# Design review: a minibinder for holo-[acyl-carrier-protein] synthase

The binder covers a face of β-strands, with an acidic loop at one edge, on holo-[acyl-carrier-protein] synthase from Dadabacteria bacterium. All structures and binding effects described here are computational predictions, not measurements.

Target sequence: MVSGIGIDMVRNSRIENLIERWGEKFLRKVFTDDELAQNGDGKNRNISYAANYAVKEAFVKALGTGFRRGIKFHNIAVKRNELGKPFIDLRGSTKEIAEQRGLTRIHTTISHDGEYSVAVVILED

Starting design, 70 residues: QSLPFSAKSLKIVRAAIDSAVKLMKEKGIKGFYFPIPPDDKDKKKKEQAKKIKEFFNEAAKKYYGPNFSQ

Predicted structure:
């Protein structure tokens, strides 16, 4: 049963500017080690970070709780399977809250171009 | 974060929603309710939510059938 749906749109340059301004402090606060291990420099890397950021925002919106104690961006890993399809791997306190809420499956989709990244997250309980 | 409506941003949002509803159908999800926020006095957020609902309705009719309604 679908228990939540969230959508978020992120301007790709906003993420690029945050990385330029704050560097590792921003990256390590928001992204998991898996997400940081992505190869490449420049625009494609920034678009990937923006897409992942949009997924994290959409997930929080789908929960309907906002960022509260225990919900952290670096606990929401956005990964890709062998077909390149995105999926969410929850960790730490964020995983615990999702389990306490009774979430059984989490689905996500991403659409982007050179300017924007958009994510939708669907929660099942 | 409130983003302005533009033809380009609406196209991307529409595409993301279409992909999400297609995915719901492929995963065997039999139906869903639309994400309708509570009454919100912010007119900009109200317009965005209305457009999002329209895109979900459009995609639901496409993948779940023309008689789909919520």
């Amino acid at each position: 049963m679908v228990s939540g749906i969230g959508i978020d749109m992120v301007r790709n340059s906003r993420i690029e500017n945050l990385i330029e301004r704050w560097g590792e402090k921003f990256l390590r606060k928001v992204f998991t080690d898996d997400e940081l291990a992505q190869n490449g420099d420049g625009k494609n890397r920034n678009i990937s970070y923006a897409a992942n950021y949009a997924v994290k925002e959409a997930f929080v919106k789908a929960l309907g709780t906002g960022f509260r104690r225990g919900i952290k961006f670096h606990n929401i890993a956005v990964k890709r399977n062998e077909l390149g399809k995105p999926f969410i791997d929850l960790r730490g306190s964020t995983k615990e809250i999702a389990e306490q809420r009774g979430l059984t499956r989490i689905h996500t989709t991403i659409s982007h171009d050179g300017e924007y990244s958009v994510a939708v997250v669907i929660l099942e309980d | 974060q409130s983003l302005p409506f533009s033809a380009k941003s609406l196209k991307i949002v529409r595409a993301a929603i279409d992909s999400a509803v297609k995915l719901m159908k492929e995963k065997g999800i039999k139906g869903f309710y639309f994400p309708i926020p509570p009454d919100d006095k912010d007119k900009k957020k109200k317009e965005q939510a209305k457009k999002i609902k329209e895109f979900f309705n459009e995609a639901a009719k496409k993948y779940y059938g023309p008689n789909f309604s919520q």

The binder's first helix lies across this face. Near its start, K8 forms salt bridges with the target's D113 and E115. Further along, I12, V13, A16, I17, A20 and M24 cover a largely nonpolar stretch that includes the target's V118, I7, V120 and I122. The following loop reaches the target's V2, and the second helix meets its I5 and I7.

Edits are always to the binder. Each mutant is built from, and compared with, the best design so far, called the reference.

## 1. S9A

With S9A, the modelled interface improves. In the first helix, serine lies against the target's M9 and Y116, whereas alanine keeps only the contact with M9. The gain may come from removing a hydroxyl beside a nonpolar methionine, and from alanine's preference for helices. A9 is carried forward.

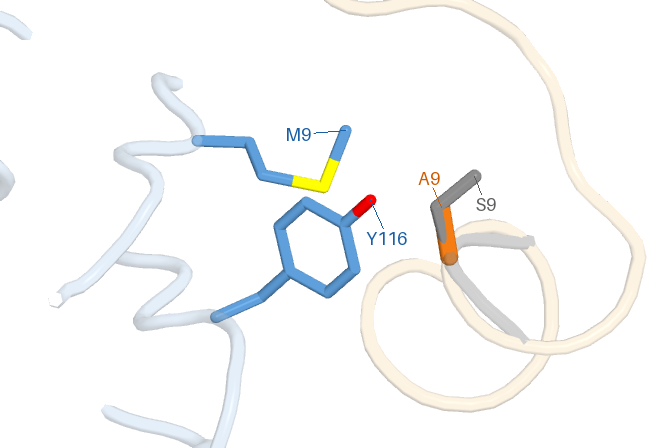
S9A beside the target's M9 and Y116, with the old side chain gray, the new one orange and target residues blue. Here and below, any dashes link polar atoms that lie close in one sampled model; a bond that most other predictions lack is treated as absent in the text.

## 2. I12H, A20Y and P35V

Together, I12H, A20Y and P35V come out far behind in the prediction, and the binder has no reliable placement. In the reference, I12 sits among the target's S111, D113, Y116 and V118, A20 rests on V120, and the loop residue P35 meets I5. Two rings on the helix's contact face could prevent it from seating, but the edits are not tested separately.

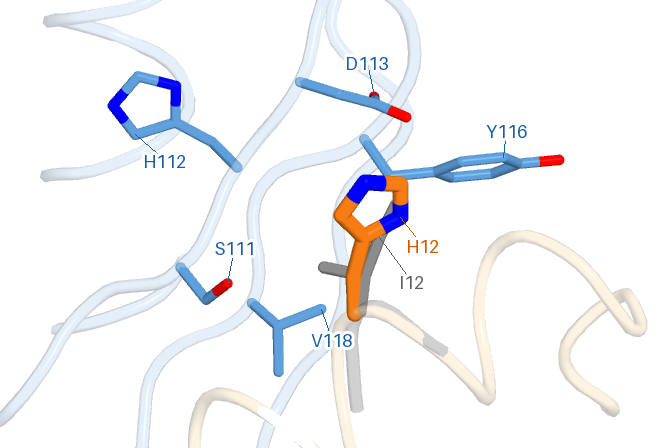
I12H, overlaid on the earlier design's pose, with the target's S111, H112, D113, Y116 and V118.

## 3. G31W

The G31W mutant ranks worse, and its position on the target becomes uncertain. G31 lies in the loop after the first helix and only grazes the target's V2. Glycine allows backbone angles that tryptophan disfavors, so the cost may lie in the shape of the loop.

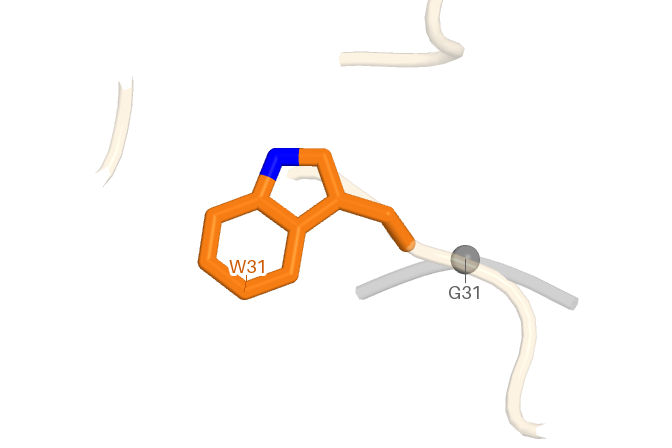
G31W, with no target residue near enough to be drawn.

## 4. L23D

L23D makes the modelled interface deteriorate sharply, leaving no dependable binding arrangement. L23, late in the first helix, has only glancing contact with the target's K85, H107 and T108. Aspartate might seem a good partner for that lysine, but it is a poor helix former and is costly to shield from water. Either could explain the loss.

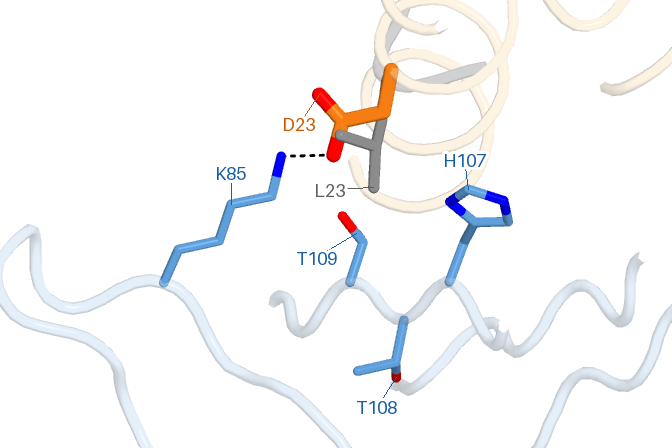
L23D near the target's K85, H107, T108 and T109.

## 5. L23N, F32D and Y33M

The combination of L23N, F32D and Y33M ranks far worse, and the prediction cannot settle on a placement. It replaces the same leucine with another short polar residue, puts a charge where F32 covers the target's V2, and changes Y33, which only brushes the target's I5. Lost nonpolar surface is a plausible cause, though no single edit can be blamed.

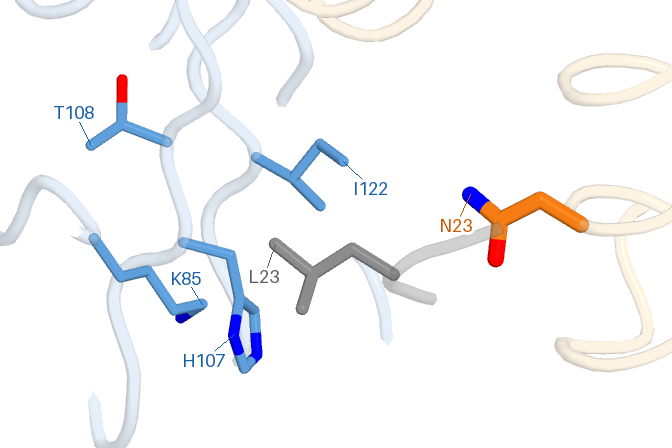
L23N, superimposed on the earlier design's pose, with the target's K85, H107, T108 and I122.

## 6. K8R, Y33Q and P35G

K8R, Y33Q and P35G leave the mutant far behind in the prediction, with no trustworthy pose. Arginine retains the charge that K8 uses to pair with the target's D113 and E115. The other edits alter the loop beside the target's I5, where trading proline for glycine may add too much flexibility. The result says little about arginine alone.

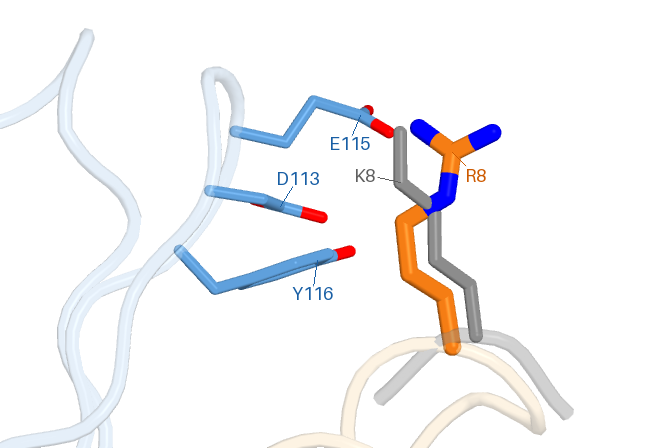
K8R, laid onto the earlier design's pose, beside the target's D113, E115 and Y116.

## 7. Q1Y, S19L and I29A

When Q1Y, S19L and I29A are combined, the modelled interface deteriorates greatly and the binder's location is unresolved. Q1 has no persistent partner in the reference, S19 rests against the target's T109, and I29 spans V2 and E124. Alanine would remove much of that last contact, while leucine might crowd the threonine. Their contributions cannot be separated here.

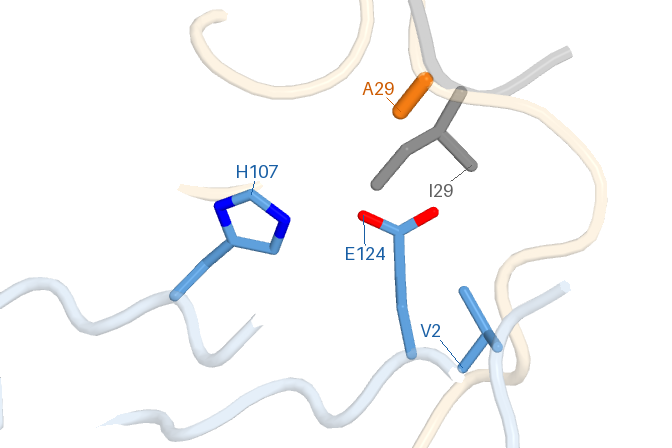
I29A, placed on the earlier design's pose, with the target's V2, H107 and E124.

## 8. I12V

I12V comes out far ahead in the prediction. Valine keeps isoleucine's contacts with the target's S111, D113, Y116 and V118, and adds contact with H112 and a backbone hydrogen bond to S111. Near the other end of the helix, the binder's K27 gains a backbone hydrogen bond to the target's R105.

Valine is still branched and nonpolar but is one carbon smaller, which probably lets the helix settle closer to the strands. The reference now carries A9 and V12.

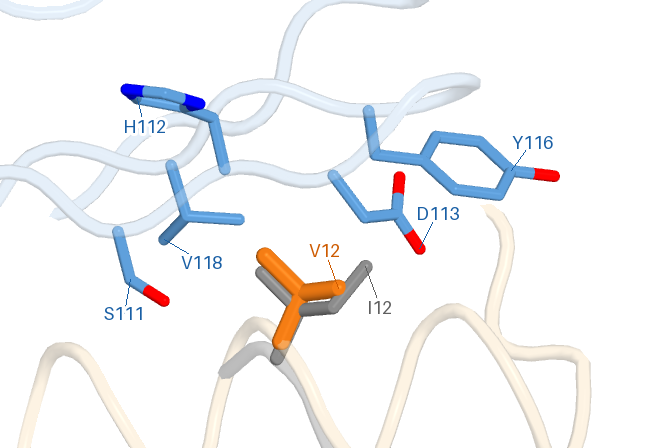
I12V among the target's S111, H112, D113, Y116 and V118.

## 9. S19D

The S19D mutant ranks far worse. Aspartate still lies against the target's T109, as serine does, but V12 loses the target's H112 and Y116, and K27 loses its bond to R105. These losses on both sides of the edit suggest that a carboxylate here shifts the whole helix.

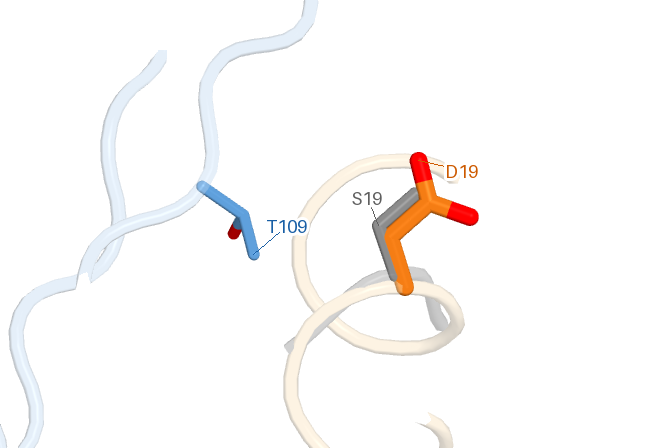
S19D next to the target's T109.

## 10. A15K

Under A15K, the modelled interface deteriorates severely. Alanine and lysine both make only marginal contact with the target's S111, so the contacts do not explain the drop. A long charged side chain may be hard to accommodate at this edge of the helix.

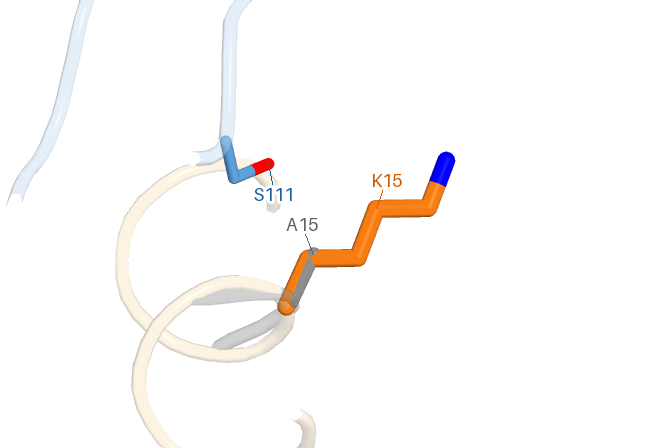
A15K next to the target's S111.

## 11. F34L

F34L falls far behind in the prediction. In the reference, this loop phenylalanine has no lasting contact with the target, and leucine merely skims the target's I5. Since no interface contact is lost, the ring may matter for supporting the binder's own fold.

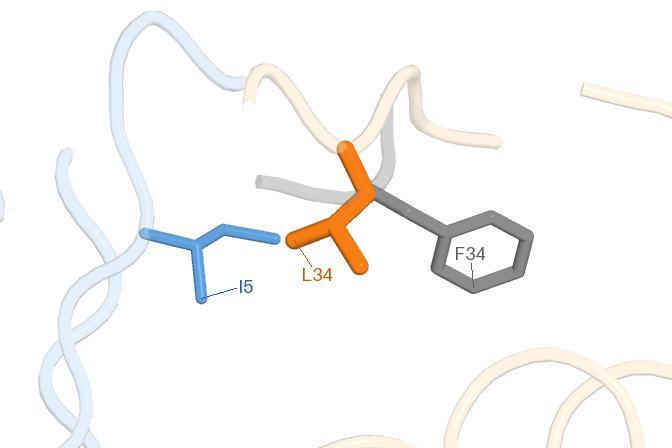
F34L near the target's I5.

## 12. Q1D, K27Q and G31H

The mutant with Q1D, K27Q and G31H ranks worse. At the N-terminus, Q1 lightly touches the target's D8 and K61. Aspartate gains a salt bridge with R14 and a backbone hydrogen bond to K61, but also sits near the negative charges of D8 and E57.

Q27 still hydrogen-bonds to the target's R105 and contacts H107, while H31, like glycine, scarcely reaches V2. Charge repulsion or the loss of the loop glycine could outweigh the new bonds; neither is isolated.

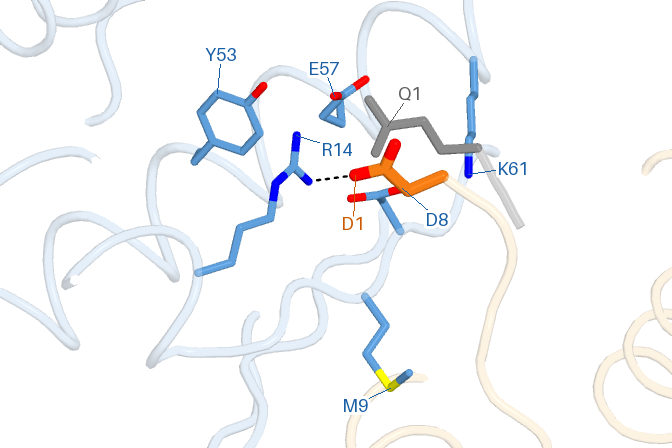
Q1D with the target's D8, M9, R14, Y53, E57 and K61.

## 13. S6N

S6N alone ranks far worse. In the loop before the first helix, asparagine turns serine's faint contact with the target's Y116 into a hydrogen bond, while V12 loses contact with the target's H112. The new bond may come at the expense of the fit around V12 in this sequence, although so small a change hardly accounts for the size of the drop.

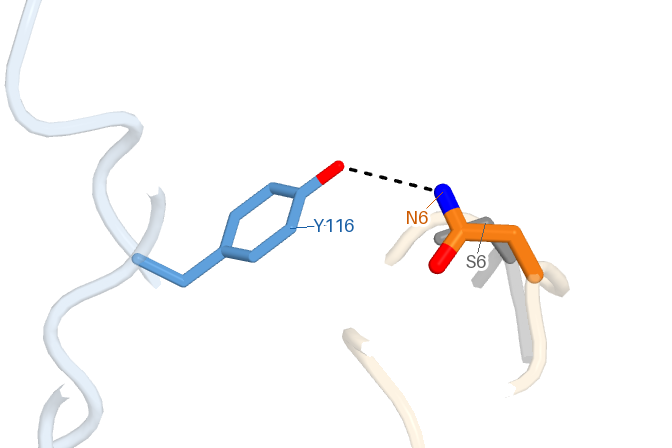
S6N beside the target's Y116.

## 14. S6N, K27A and P38K

With S6N, K27A and P38K together, the modelled interface improves. N6 again hydrogen-bonds to the target's Y116. A27 gives up lysine's contact with H107 but keeps the backbone bond to R105, and loop position 38 makes no regular target contact before or after. Elsewhere, L23 now lies against the target's H107, and F34 against I5 and I7.

Removing a long positive side chain near R105 may let the helix end and the following loop close in. Since S6N alone fares badly, the gain appears to need K27A, P38K or both. All three edits enter the reference.

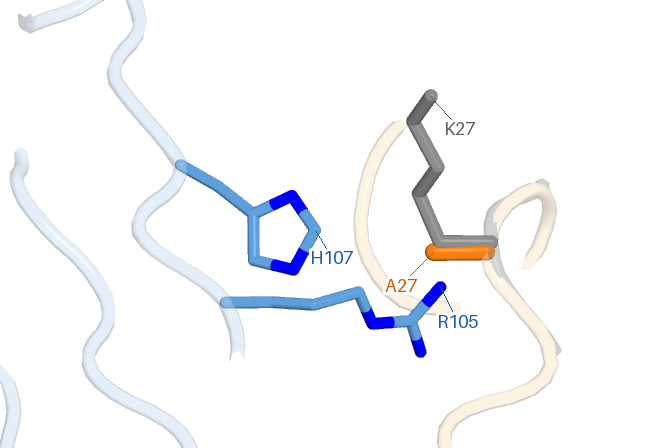
K27A beside the target's R105 and H107.

## 15. K53N

K53N ranks about level with the reference. Neither residue at this position in the second helix makes sustained contact with the target, which fits the neutral result, although F34 loses its contact with the target's I7. The reference keeps K53.

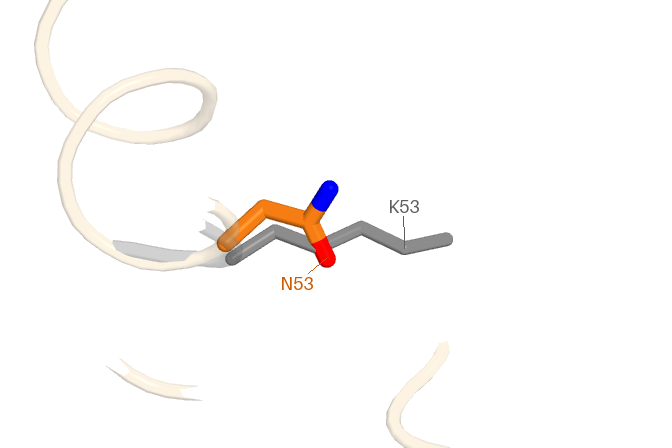
K53N, with no target residue within drawing range.

## 16. A9I

A9I comes out behind in the prediction. Alanine in the current reference meets the target's M9 and Y116, and so does isoleucine. The mutant even gains a V12 backbone hydrogen bond to the target's S111 and a V13 contact with M9, so lost contacts are not the explanation. Alanine outranks both serine and isoleucine here, suggesting a preference for a small, helix-favoring residue.

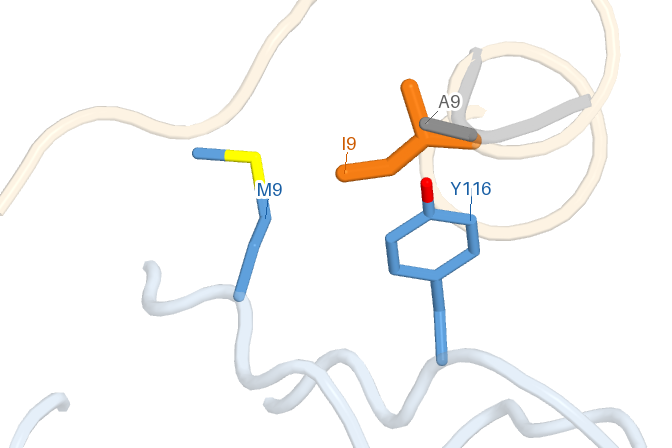
A9I against the target's M9 and Y116.

## 17. F56L

After F56L, the modelled interface is rated essentially unchanged. Phenylalanine in the second helix reaches the target's I5, whereas leucine does not do so consistently, and F34 also loses the target's I7. These contacts seem dispensable, perhaps because F32 and F34 still cover I5. F56 stays.

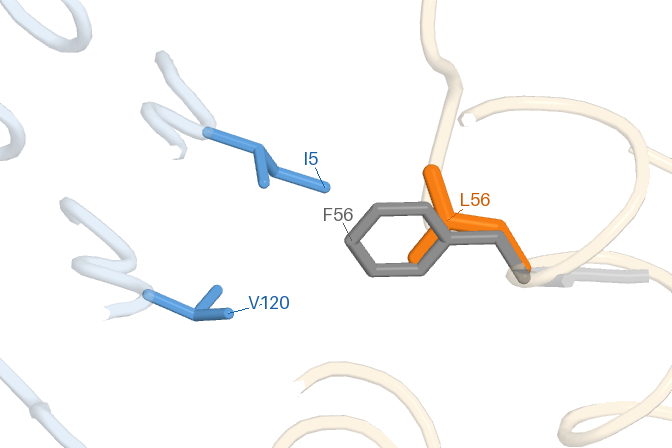
F56L with the target's I5 and V120.

## 18. S19L

On its own, S19L ranks worse. Leucine keeps serine's contact with the target's T109, and the binder's A20 now touches that threonine too. Serine is thus favored over both charged aspartate and nonpolar leucine, which suggests that the position has little room for a larger side chain.

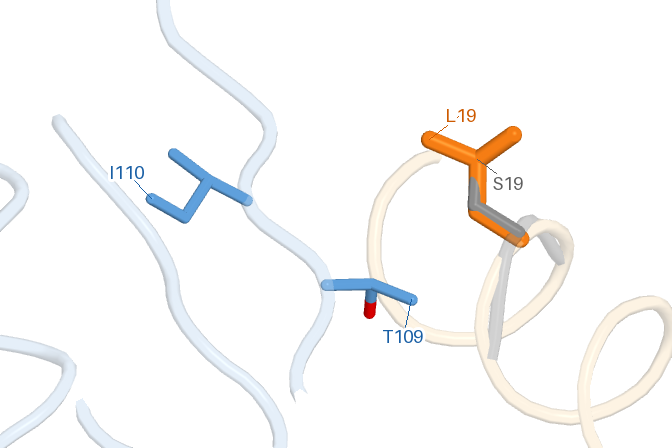
S19L next to the target's T109 and I110.

## 19. I17M

With I17M, the modelled interface deteriorates. Isoleucine sits firmly on the target's I7, while methionine only brushes I7 and V120. P35 gains contact with the target's I5, but F32 loses it, and both the A16 backbone hydrogen bond and the L23 contact with the target's T109 disappear. The stiffer, branched isoleucine probably holds the helix in place better than flexible methionine.

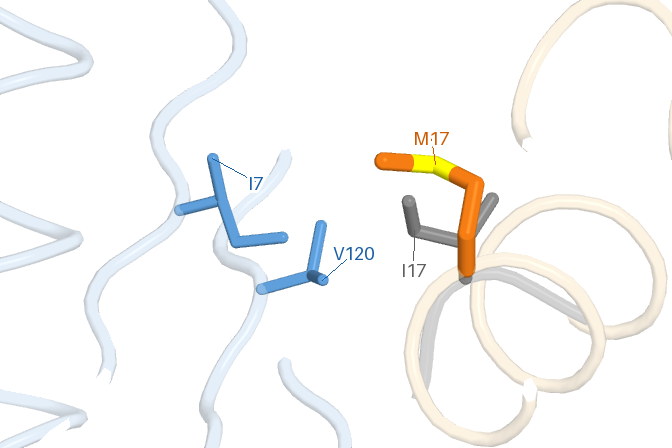
I17M near the target's I7 and V120.

## The resulting design

The best design overall is mutant 14, which carries S6N, S9A, I12V, K27A and P38K. It ranks far better than the start, and its interface is predicted with confidence.

Final sequence: QSLPFNAKALKVVRAAIDSAVKLMKEAGIKGFYFPIPKDDKDKKKKEQAKKIKEFFNEAAKKYYGPNFSQ

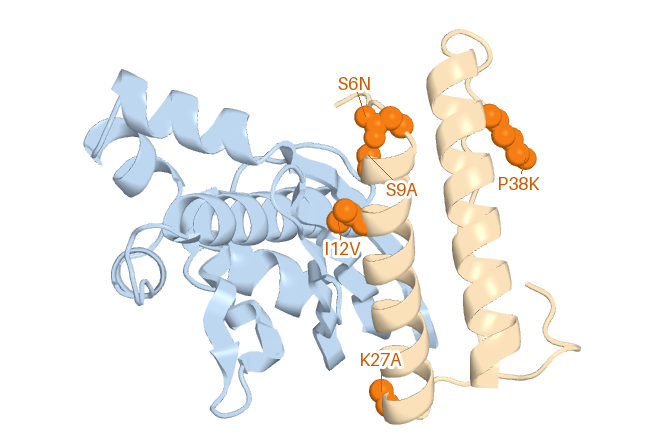
The final complex, with the target pale blue, the binder pale orange and the side chains that differ from the start as orange spheres.

## What this target wants from a binder

The predictions favor a helix with a compact, mostly nonpolar face laid closely across the strands. The clearest preference is for valine at binder position 12, among the target's S111, H112, D113, Y116 and V118. They also favor alanine at 9 by the target's M9, alanine at 15, branched isoleucine at 17 on I7, and small serine at 19 and leucine at 23 by T109.

The binder's V13, A16, A20 and M24 complete this face, and K8 supplies a positive charge for the target's E115, though none is varied alone. Beyond the helix, I29, F32 and F34 cover the target's V2, I5 and I7, with phenylalanine preferred to leucine at 34. N6, A27 and K38 are supported only as a set, while positions 53 and 56 tolerate the edits tried.

The predictions argue against extra bulk at binder positions 9, 12 and 19, lysine at 15, aspartate at 19 or 23, methionine at 17, and tryptophan in place of G31. An added hydrogen bond or salt bridge does not guarantee a better rank, so each edit should be judged by how the whole helix and its adjoining loop sit on the target.